# Mutating a minibinder against a STAS/SEC14 domain-containing protein

An arginine stood out on the helix at the centre of this site, its long, charged side chain set among a proline, valines and a leucine. The helix belonged to the target, a STAS/SEC14 domain-containing protein from Micrococcaceae. All structures and binding outcomes described here were computed, and none was measured.

Target sequence: MTAAARETGRPVPEFPGESGERQTCEGGIQVWLEAPGVMRVKLPELAEVAGRHAAAAADLVRTLSKGQTFPLLLDLTRVKSVSRQARSVYGHPTVVSAYALLGDGPVDRVLAHYFLGDSPEGLPAKFFESEADALHWLGTVCDEP

Starting binder sequence: NKSEEEEEYKKELQNKIYDFKNEIVKEMMKEYGLEDLDIYEEDEEEADEKYDQIYELFEKFDKIIAEILSQ

Computed backbone of the complex, before any changes:
């Protein structure tokens, strides 16, 4: 008997909502795994993101990743504020391979920089004002050693 | 519905505050030399301090507004 047979004796659904079905967690934050393999997180406009909201989103990211590692696109367009405690929830390196932060304008860039400023894991992270550019960048950084 | 109208008014106010913040930050970025989204790679540590100063200003501004709206 192989170890693979013990570990995967039954089929497991890949992910609920693989077709882009969004799930909502505390604070109105939406999380979904978008085909072909980008974890999406969207903050509501004018959201005040506290540590508990970021923790809930991180838990949902871990749940939806199902032990796999994905690039993450965080849309923080027009978010009102991010608490200092929310910075601590960038997620575990084993489930996020890179962060692209999406926003529109200098306020969003300031908040995105604050999200990125103390990433202790050294993962690639960058701010964008174009979703297409963000997705392209995520594809390039995840392919490079 | 008066409760819905007050909530919509507060949302519109927050949007105007957001737009005002954009104008202020745009000017601060000029003063700090942070105008290009990609240009600060050479001296990120100094840029980090300036971004932190802008973020701290946001916290103070939001706190004052919240106190005014709660009166």
């Amino acid at each position: 008997m192989t170890a693979a047979a013990r570990e995967t004796g039954r089929p497991v659904p890949e992910f609920p909502g693989e077709s882009g079905e969004r799930q909502t967690c505390e604070g109105g934050i939406q999380v979904w795994l978008e085909a072909p393999g980008v974890m999406r997180v969207k903050l509501p406009e004018l959201a005040e993101v506290a540590g508990r909201h970021a923790a809930a989103a991180a838990d949902l990211v871990r749940t939806l990743s199902k032990g796999q590692t994905f690039p993450l696109l965080l849309d923080l367009t027009r978010v009102k504020s991010v608490s200092r405690q929310a910075r601590s929830v960038y997620g575990h390196p084993t489930v996020v391979s890179a962060y692209a932060l999406l926003g529109d304008g200098p306020v969003d860039r300031v908040l995105a920089h604050y999200f990125l400023g103390d990433s202790p894991e050294g993962l690639p992270a960058k701010f964008f004002e174009s979703e297409a550019d963000a997705l392209h960048w995520l594809g390039t950084v995840c392919d490079e050693p | 519905n008066k409760s819905e109208e007050e909530e919509e008014y507060k949302k519109e106010l927050q949007n105007k505050i957001y737009d005002f913040k954009n104008e202020i930050v745009k000017e601060m970025m000029k003063e700090y030399g942070l105008e290009d989204l990609d240009i600060y790679e050479e001296d990120e540590e100094e840029a980090d301090e300036k971004y932190d100063q802008i973020y701290e200003l946001f916290e103070k501004f939001d706190k004052i507004i919240a106190e005014i709206l709660s009166q």

The arginine was target R109. The first helix of the 71-residue binder lay against target L46, R78 and P106 to R109, and the following loop passed R109. The second helix covered target V107, V110, L111, H113 and Y114 and reached V82 and R84. Each mutant was made from, and compared with, the best design so far, called the reference.

1. Mutating N to H at position 15, L to Q at position 37 and F to A at position 58 was predicted to be harmful. Binder H15 kept the hydrogen bond to target R78, but Q37 lost its backbone bond to target R109. Alanine also gave up the phenylalanine's packing against target V107, V110 and L111. Either loss could have mattered, and the starting design remained the reference.

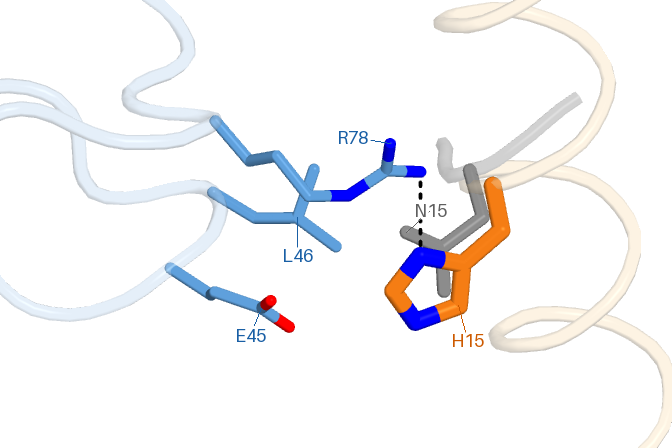
N to H at binder position 15, with the old side chain gray, the new one orange, and target E45, L46 and R78 blue. These views use one predicted model apiece and draw its polar contacts as dashes; the text follows the consensus of the predictions, so the two can differ.

2. Changing Y to F at position 51 was predicted to be harmless, with no clear gain, and was not kept. The ring, on the second helix, still rested on target V110 and H113. Its hydrogen bond to target R109 went with the hydroxyl, and binder E56 lost its salt bridge to target R84, so both appeared dispensable here.

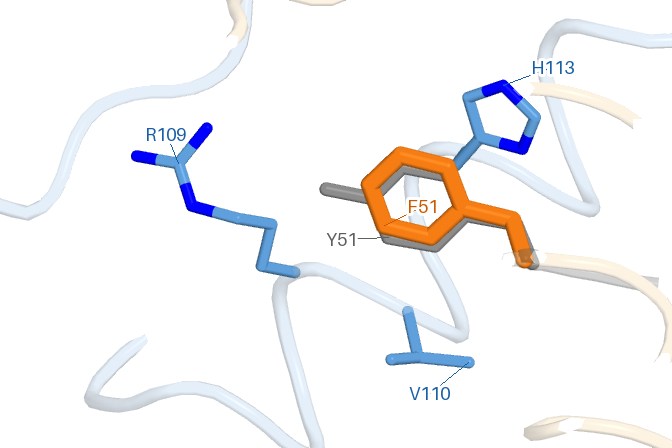
Y to F at binder position 51, beside target R109, V110 and H113.

3. The mutant with Q to R at position 14, Y to K at position 18 and D to R at position 48 scored far below the reference. It could not be placed reliably on the target. Binder Y18 had lain against target R78, V107 and D108, hydrogen bonding to D108 and the D104 backbone, while binder Q14 and D48 had met target L46 and H113. Losing the ring or adding positive charge near R78 may have been responsible.

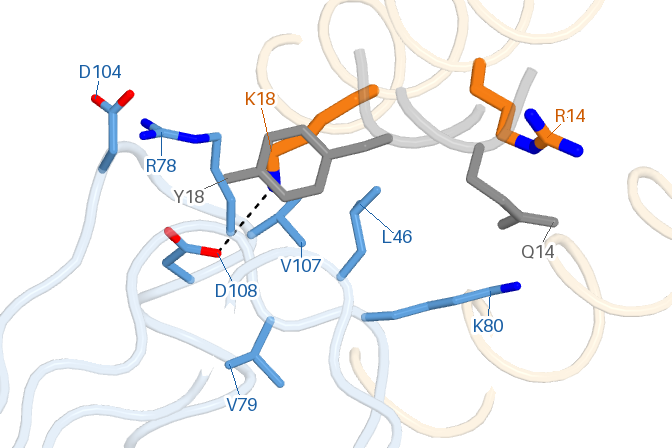
Y to K at binder position 18 and Q to R at position 14, near target L46, R78, D104 and D108.

4. For V to A at position 25, the predicted effect was positive, and this mutant became the reference. Both residues sat against target P106, so the contacts did not explain the gain. Alanine favors helices more than valine does and may have steadied the first helix.

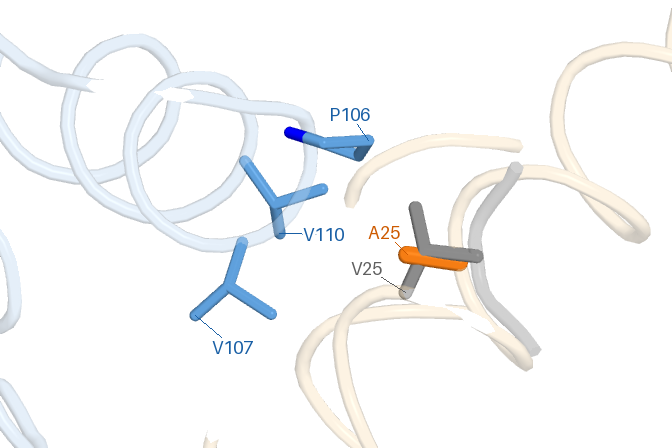
V to A at binder position 25, facing target P106, V107 and V110.

5. Together, K to M at position 26, L to I at position 37 and E to P at position 41 were predicted to be helpful, and all were carried forward. Methionine settled against target P106, a suitable nonpolar partner. In the binder's loop, L37 had only grazed target R109, whereas I37 fitted against target R109, F127 and E129, and the backbones of binder L34 and E35 gained hydrogen bonds to R109. Proline made no lasting contact but may have stiffened the loop. No single mutation could be credited.

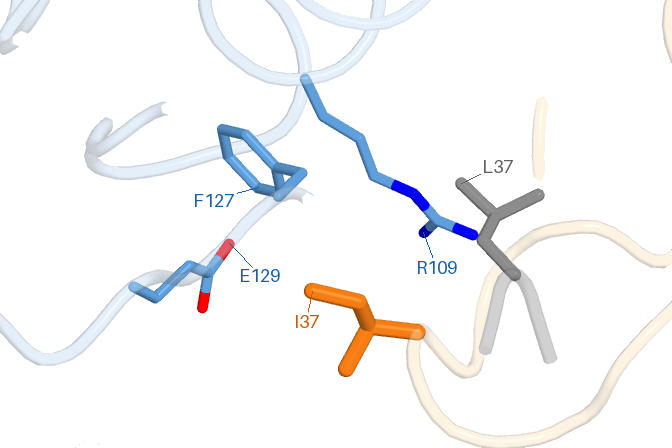
L to I at binder position 37, with target R109, F127 and E129.

6. Mutating K to E at position 11 scored below the reference. Either side chain only brushed target L46, but binder Q14 lost its packing with target K80, and binder E59 its salt bridge to target R84. Reversing this peripheral charge may have shifted how the helices sat.

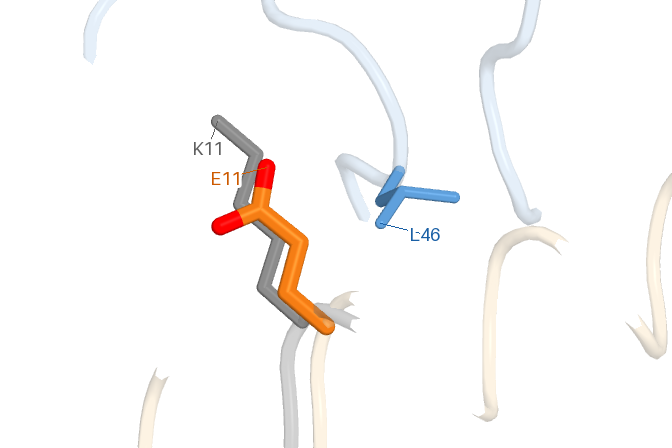
K to E at binder position 11, near target L46.

7. The combination of M to I at position 29, D to E at position 38 and Y to F at position 51 scored above the reference and replaced it. The longer glutamate reached from the loop to pack and form a salt bridge with target K126, where aspartate had found no steady partner. Binder I29 retained target P106, and F51 retained target V110 and H113. Both positions released target R109, which now bonded to the binder's I37 backbone. Some contacts lapsed, including binder D48's bond to target H113. The salt bridge was a plausible source of the gain, though it was not isolated.

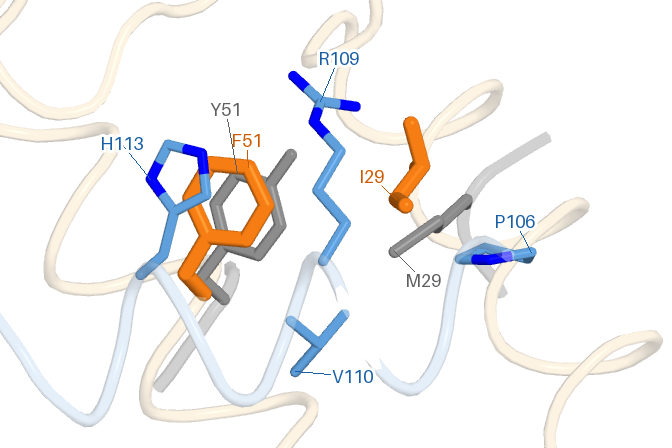
Y to F at binder position 51 and M to I at position 29, with target P106, R109, V110 and H113.

8. With Q to S at position 14, K to M at position 21 and D to N at position 48, the predicted effect was strongly negative. Local contacts explained little: serine still met target L46, and the other positions stayed marginal. Farther away, binder Y40 lost its packing with target L123 and its backbone bond to target A125, and binder Y18 no longer packed against target D108, suggesting a wider loosening.

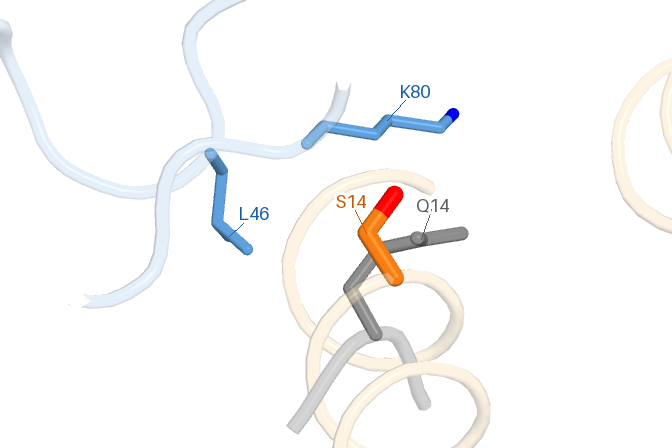
Q to S at binder position 14, beside target L46 and K80.

9. Changing M to E at position 26, D to N at position 48 and Y to F at position 55 was predicted to be harmful. Positions 26 and 48 remained at the fringe of the interface. Binder F55 still lay against target L111 and Y114 but lacked the hydroxyl that had bonded to the target's V82 backbone.

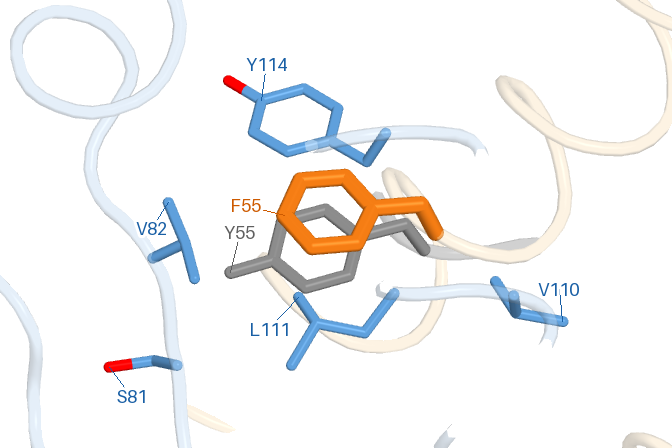
Y to F at binder position 55, with target V82, L111 and Y114.

10. On its own, Y to F at position 55 scored below the reference. Again the ring kept its packing and the bond to target V82 disappeared, while binder A25 and Y40 slipped from target V107 and L123, respectively. Unlike the hydroxyl at position 51, this one seemed useful, perhaps because it fixed the second helix to the target's main chain.

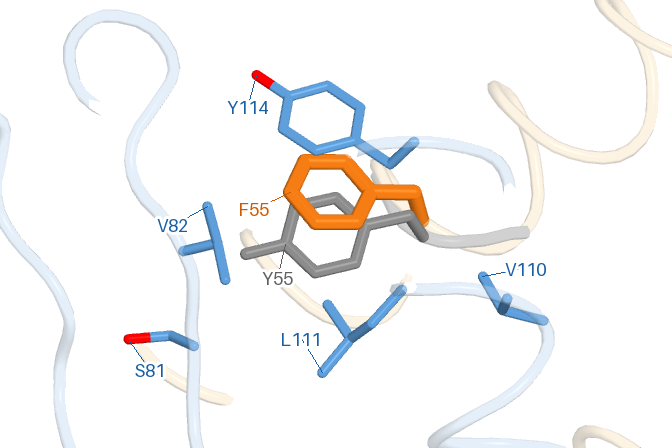
Y to F at binder position 55, among target S81, V82, V110, L111 and Y114.

11. The mutation of K to T at position 21 was predicted to be very harmful. No dependable arrangement of the complex emerged, although lysine had only skimmed target V107. So light a contact did not explain the result. Threonine may have weakened the first helix, or the lysine's charge may have mattered, which would also fit mutant 8.

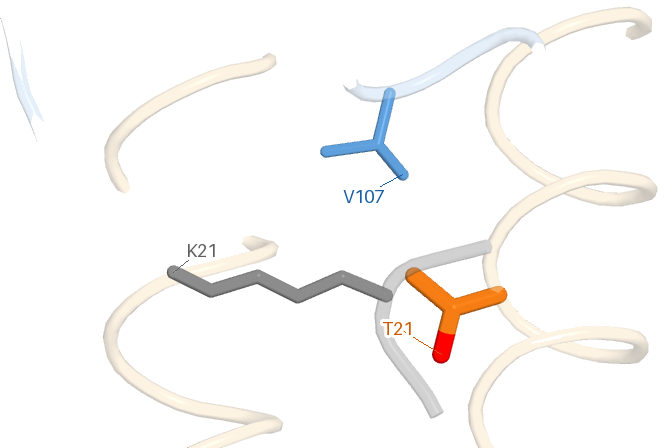
K to T at binder position 21, near target V107.

12. The mutant carrying E to Y at position 35 scored far below the reference. Tyrosine found no stable partner, and the backbones of binder residues 34 and 35 lost their hydrogen bonds to target R109. Binder I39 also left target A125. The side chain therefore seemed to influence the loop's shape, even though the backbone made the contact.

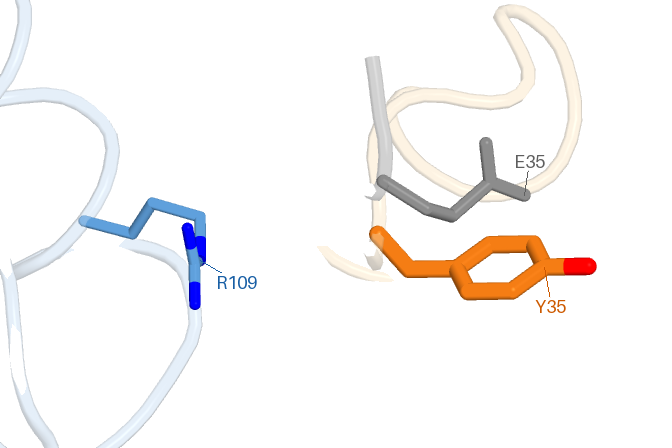
E to Y at binder position 35, with target R109.

13. For I to W at position 54, the predicted effect was strongly negative. Isoleucine had nestled against target V110 from the second helix, and the mutant's placement was uncertain. Tryptophan is also hydrophobic, but its indole was probably too bulky for this space.

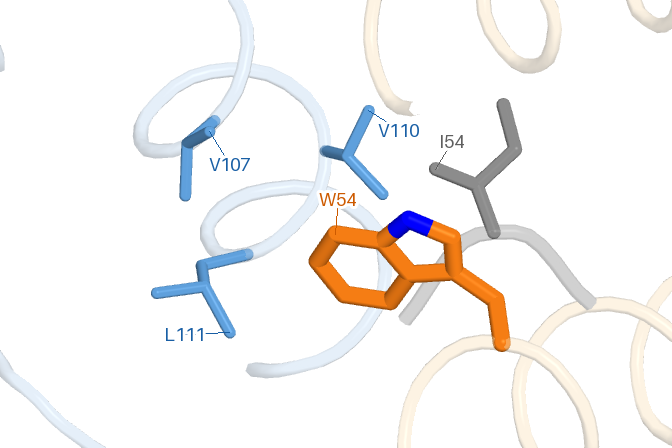
I to W at binder position 54, facing target V107, V110 and L111.

14. Mutating N to Y at position 22, E to Q at position 38 and D to I at position 62 was predicted to be very harmful. Binder Y22 still covered target P106 and V107 but lost asparagine's hydrogen bond to the V107 backbone. Neutral Q38 gave up the salt bridge to target K126, and I62 lost a faint contact with target K80. Binder Y18 also lost its bond to target D104. The missing polar interactions probably outweighed new packing by binder K21 and M26.

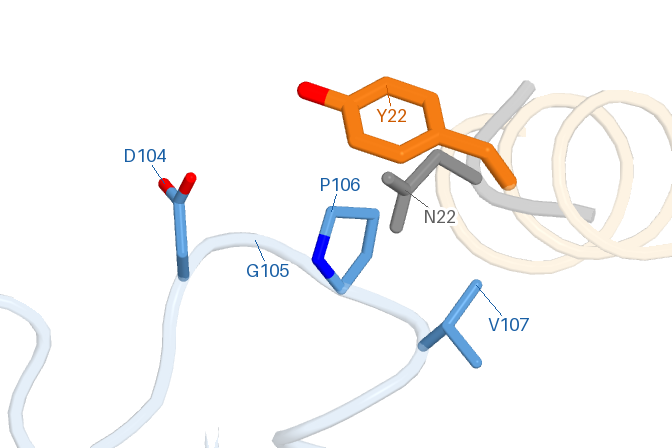
N to Y at binder position 22, beside target D104, G105, P106 and V107.

15. A mutant combining L to K at position 34, I to Y at position 54 and F to L at position 58 scored far below the reference. It gave no trustworthy model of the complex. Previously, binder L34 had bonded through its backbone to target R109, I54 had met target V110, and F58 had grazed target V107. A large ring at position 54 was again a suspect, though not the only one.

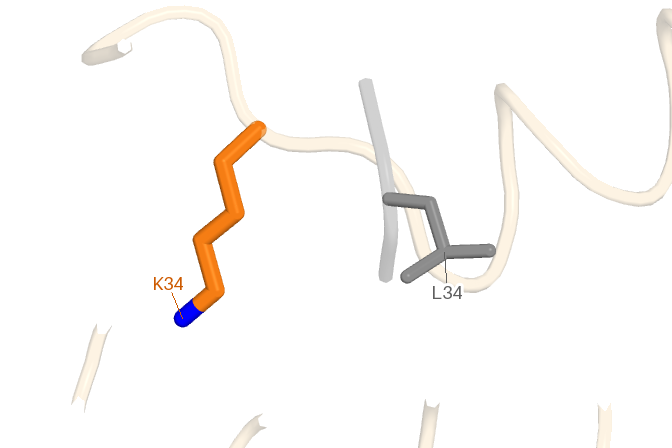
L to K at binder position 34, laid onto the reference's pose, with no target residue near enough to draw.

16. The predicted effect of Y to L at position 18, K to E at position 21 and E to R at position 35 was strongly negative. The mutant could not be positioned with confidence, so any cause had to be inferred. Leucine could not supply tyrosine's hydrogen bonds to target D104 and D108, position 21 reversed its charge, and arginine brought a like charge near target R109.

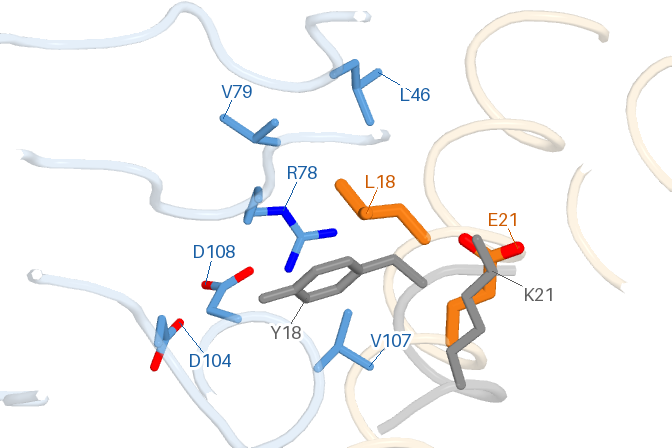
Y to L at binder position 18 and K to E at position 21, laid onto the reference's pose near target R78, D104, V107 and D108.

17. Changing D to N at position 19, F to R at position 51 and D to S at position 52 was predicted to be very harmful. Where this mutant sat remained unresolved. Binder D19 had scarcely reached target R78, but F51 had covered target V110 and H113, and D52 had leaned on target Y114. Replacing the ring with a charge beside V110 was a likely cost.

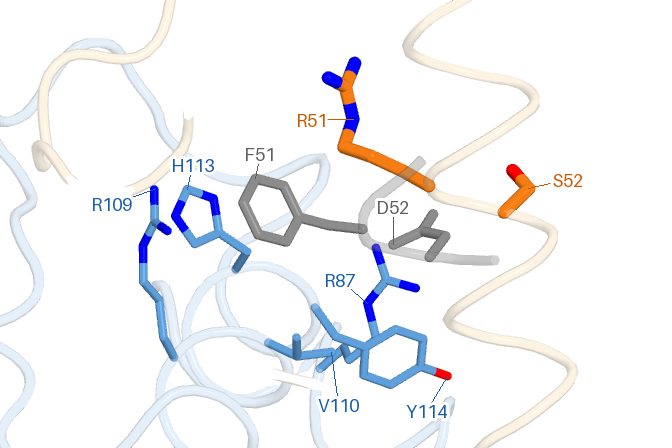
F to R at binder position 51 and D to S at position 52, overlaid on the reference's pose with target V110, H113 and Y114.

18. The mutant with D to F at position 36, E to Y at position 56 and F to P at position 58 scored far below the reference. No reliable complex was obtained. Binder D36 and F58 had made only glancing contacts, but E56 had formed a salt bridge with target R84 that tyrosine could not replace. Proline probably also disrupted the second helix.

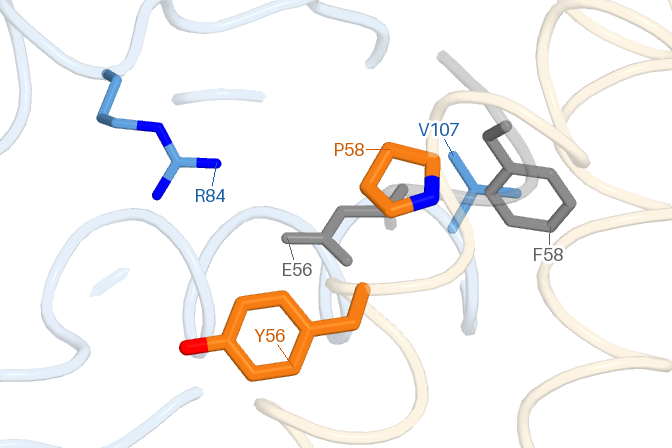
E to Y at binder position 56 and F to P at position 58, overlaid on the reference's pose with target R84 and V107.

The best design overall was mutant 7, which also carried the mutations of mutants 4 and 5. It scored far above the starting design, and its interface was predicted with confidence.

Final binder sequence: NKSEEEEEYKKELQNKIYDFKNEIAMEMIKEYGLEDIEIYPEDEEEADEKFDQIYELFEKFDKIIAEILSQ

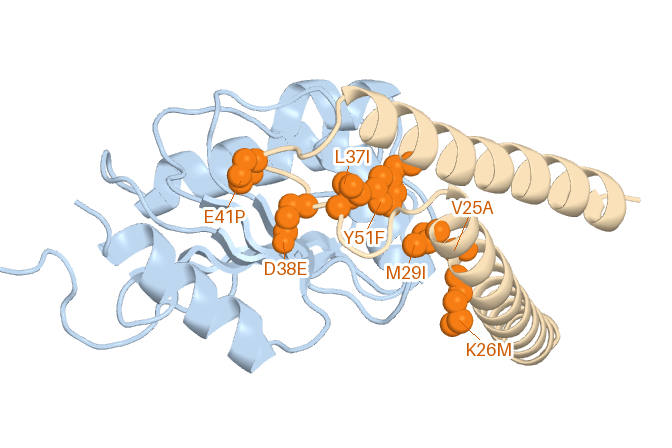
The whole final complex, with the target pale blue, the binder pale orange and side chains that differ from the start as orange spheres.

The predictions favored a binder that covered the target's nonpolar P106, V107, V110 and L111 and anchored that packing with hydrogen bonds to the target's backbone. On the binder's first helix, this meant tyrosine at position 18, asparagine at 22 and a small alanine at 25. On the second, it meant an aromatic ring at 51, a compact hydrophobic residue at 54 and tyrosine, with its hydroxyl, at 55. The favored loop offered its backbone at positions 34, 35 and 37 to target R109, placed glutamate 38 by target K126, and laid I39 and Y40 beside target A125. Several of these preferences rested on modelled contacts or combined mutations alone.

Single mutations gave the clearest predictions of what to avoid: tryptophan at binder position 54, phenylalanine at 55, tyrosine at 35, threonine at 21 and glutamate at 11. The last two replaced lysines that hardly met the target, so the predictions favored caution even at the edge of the interface.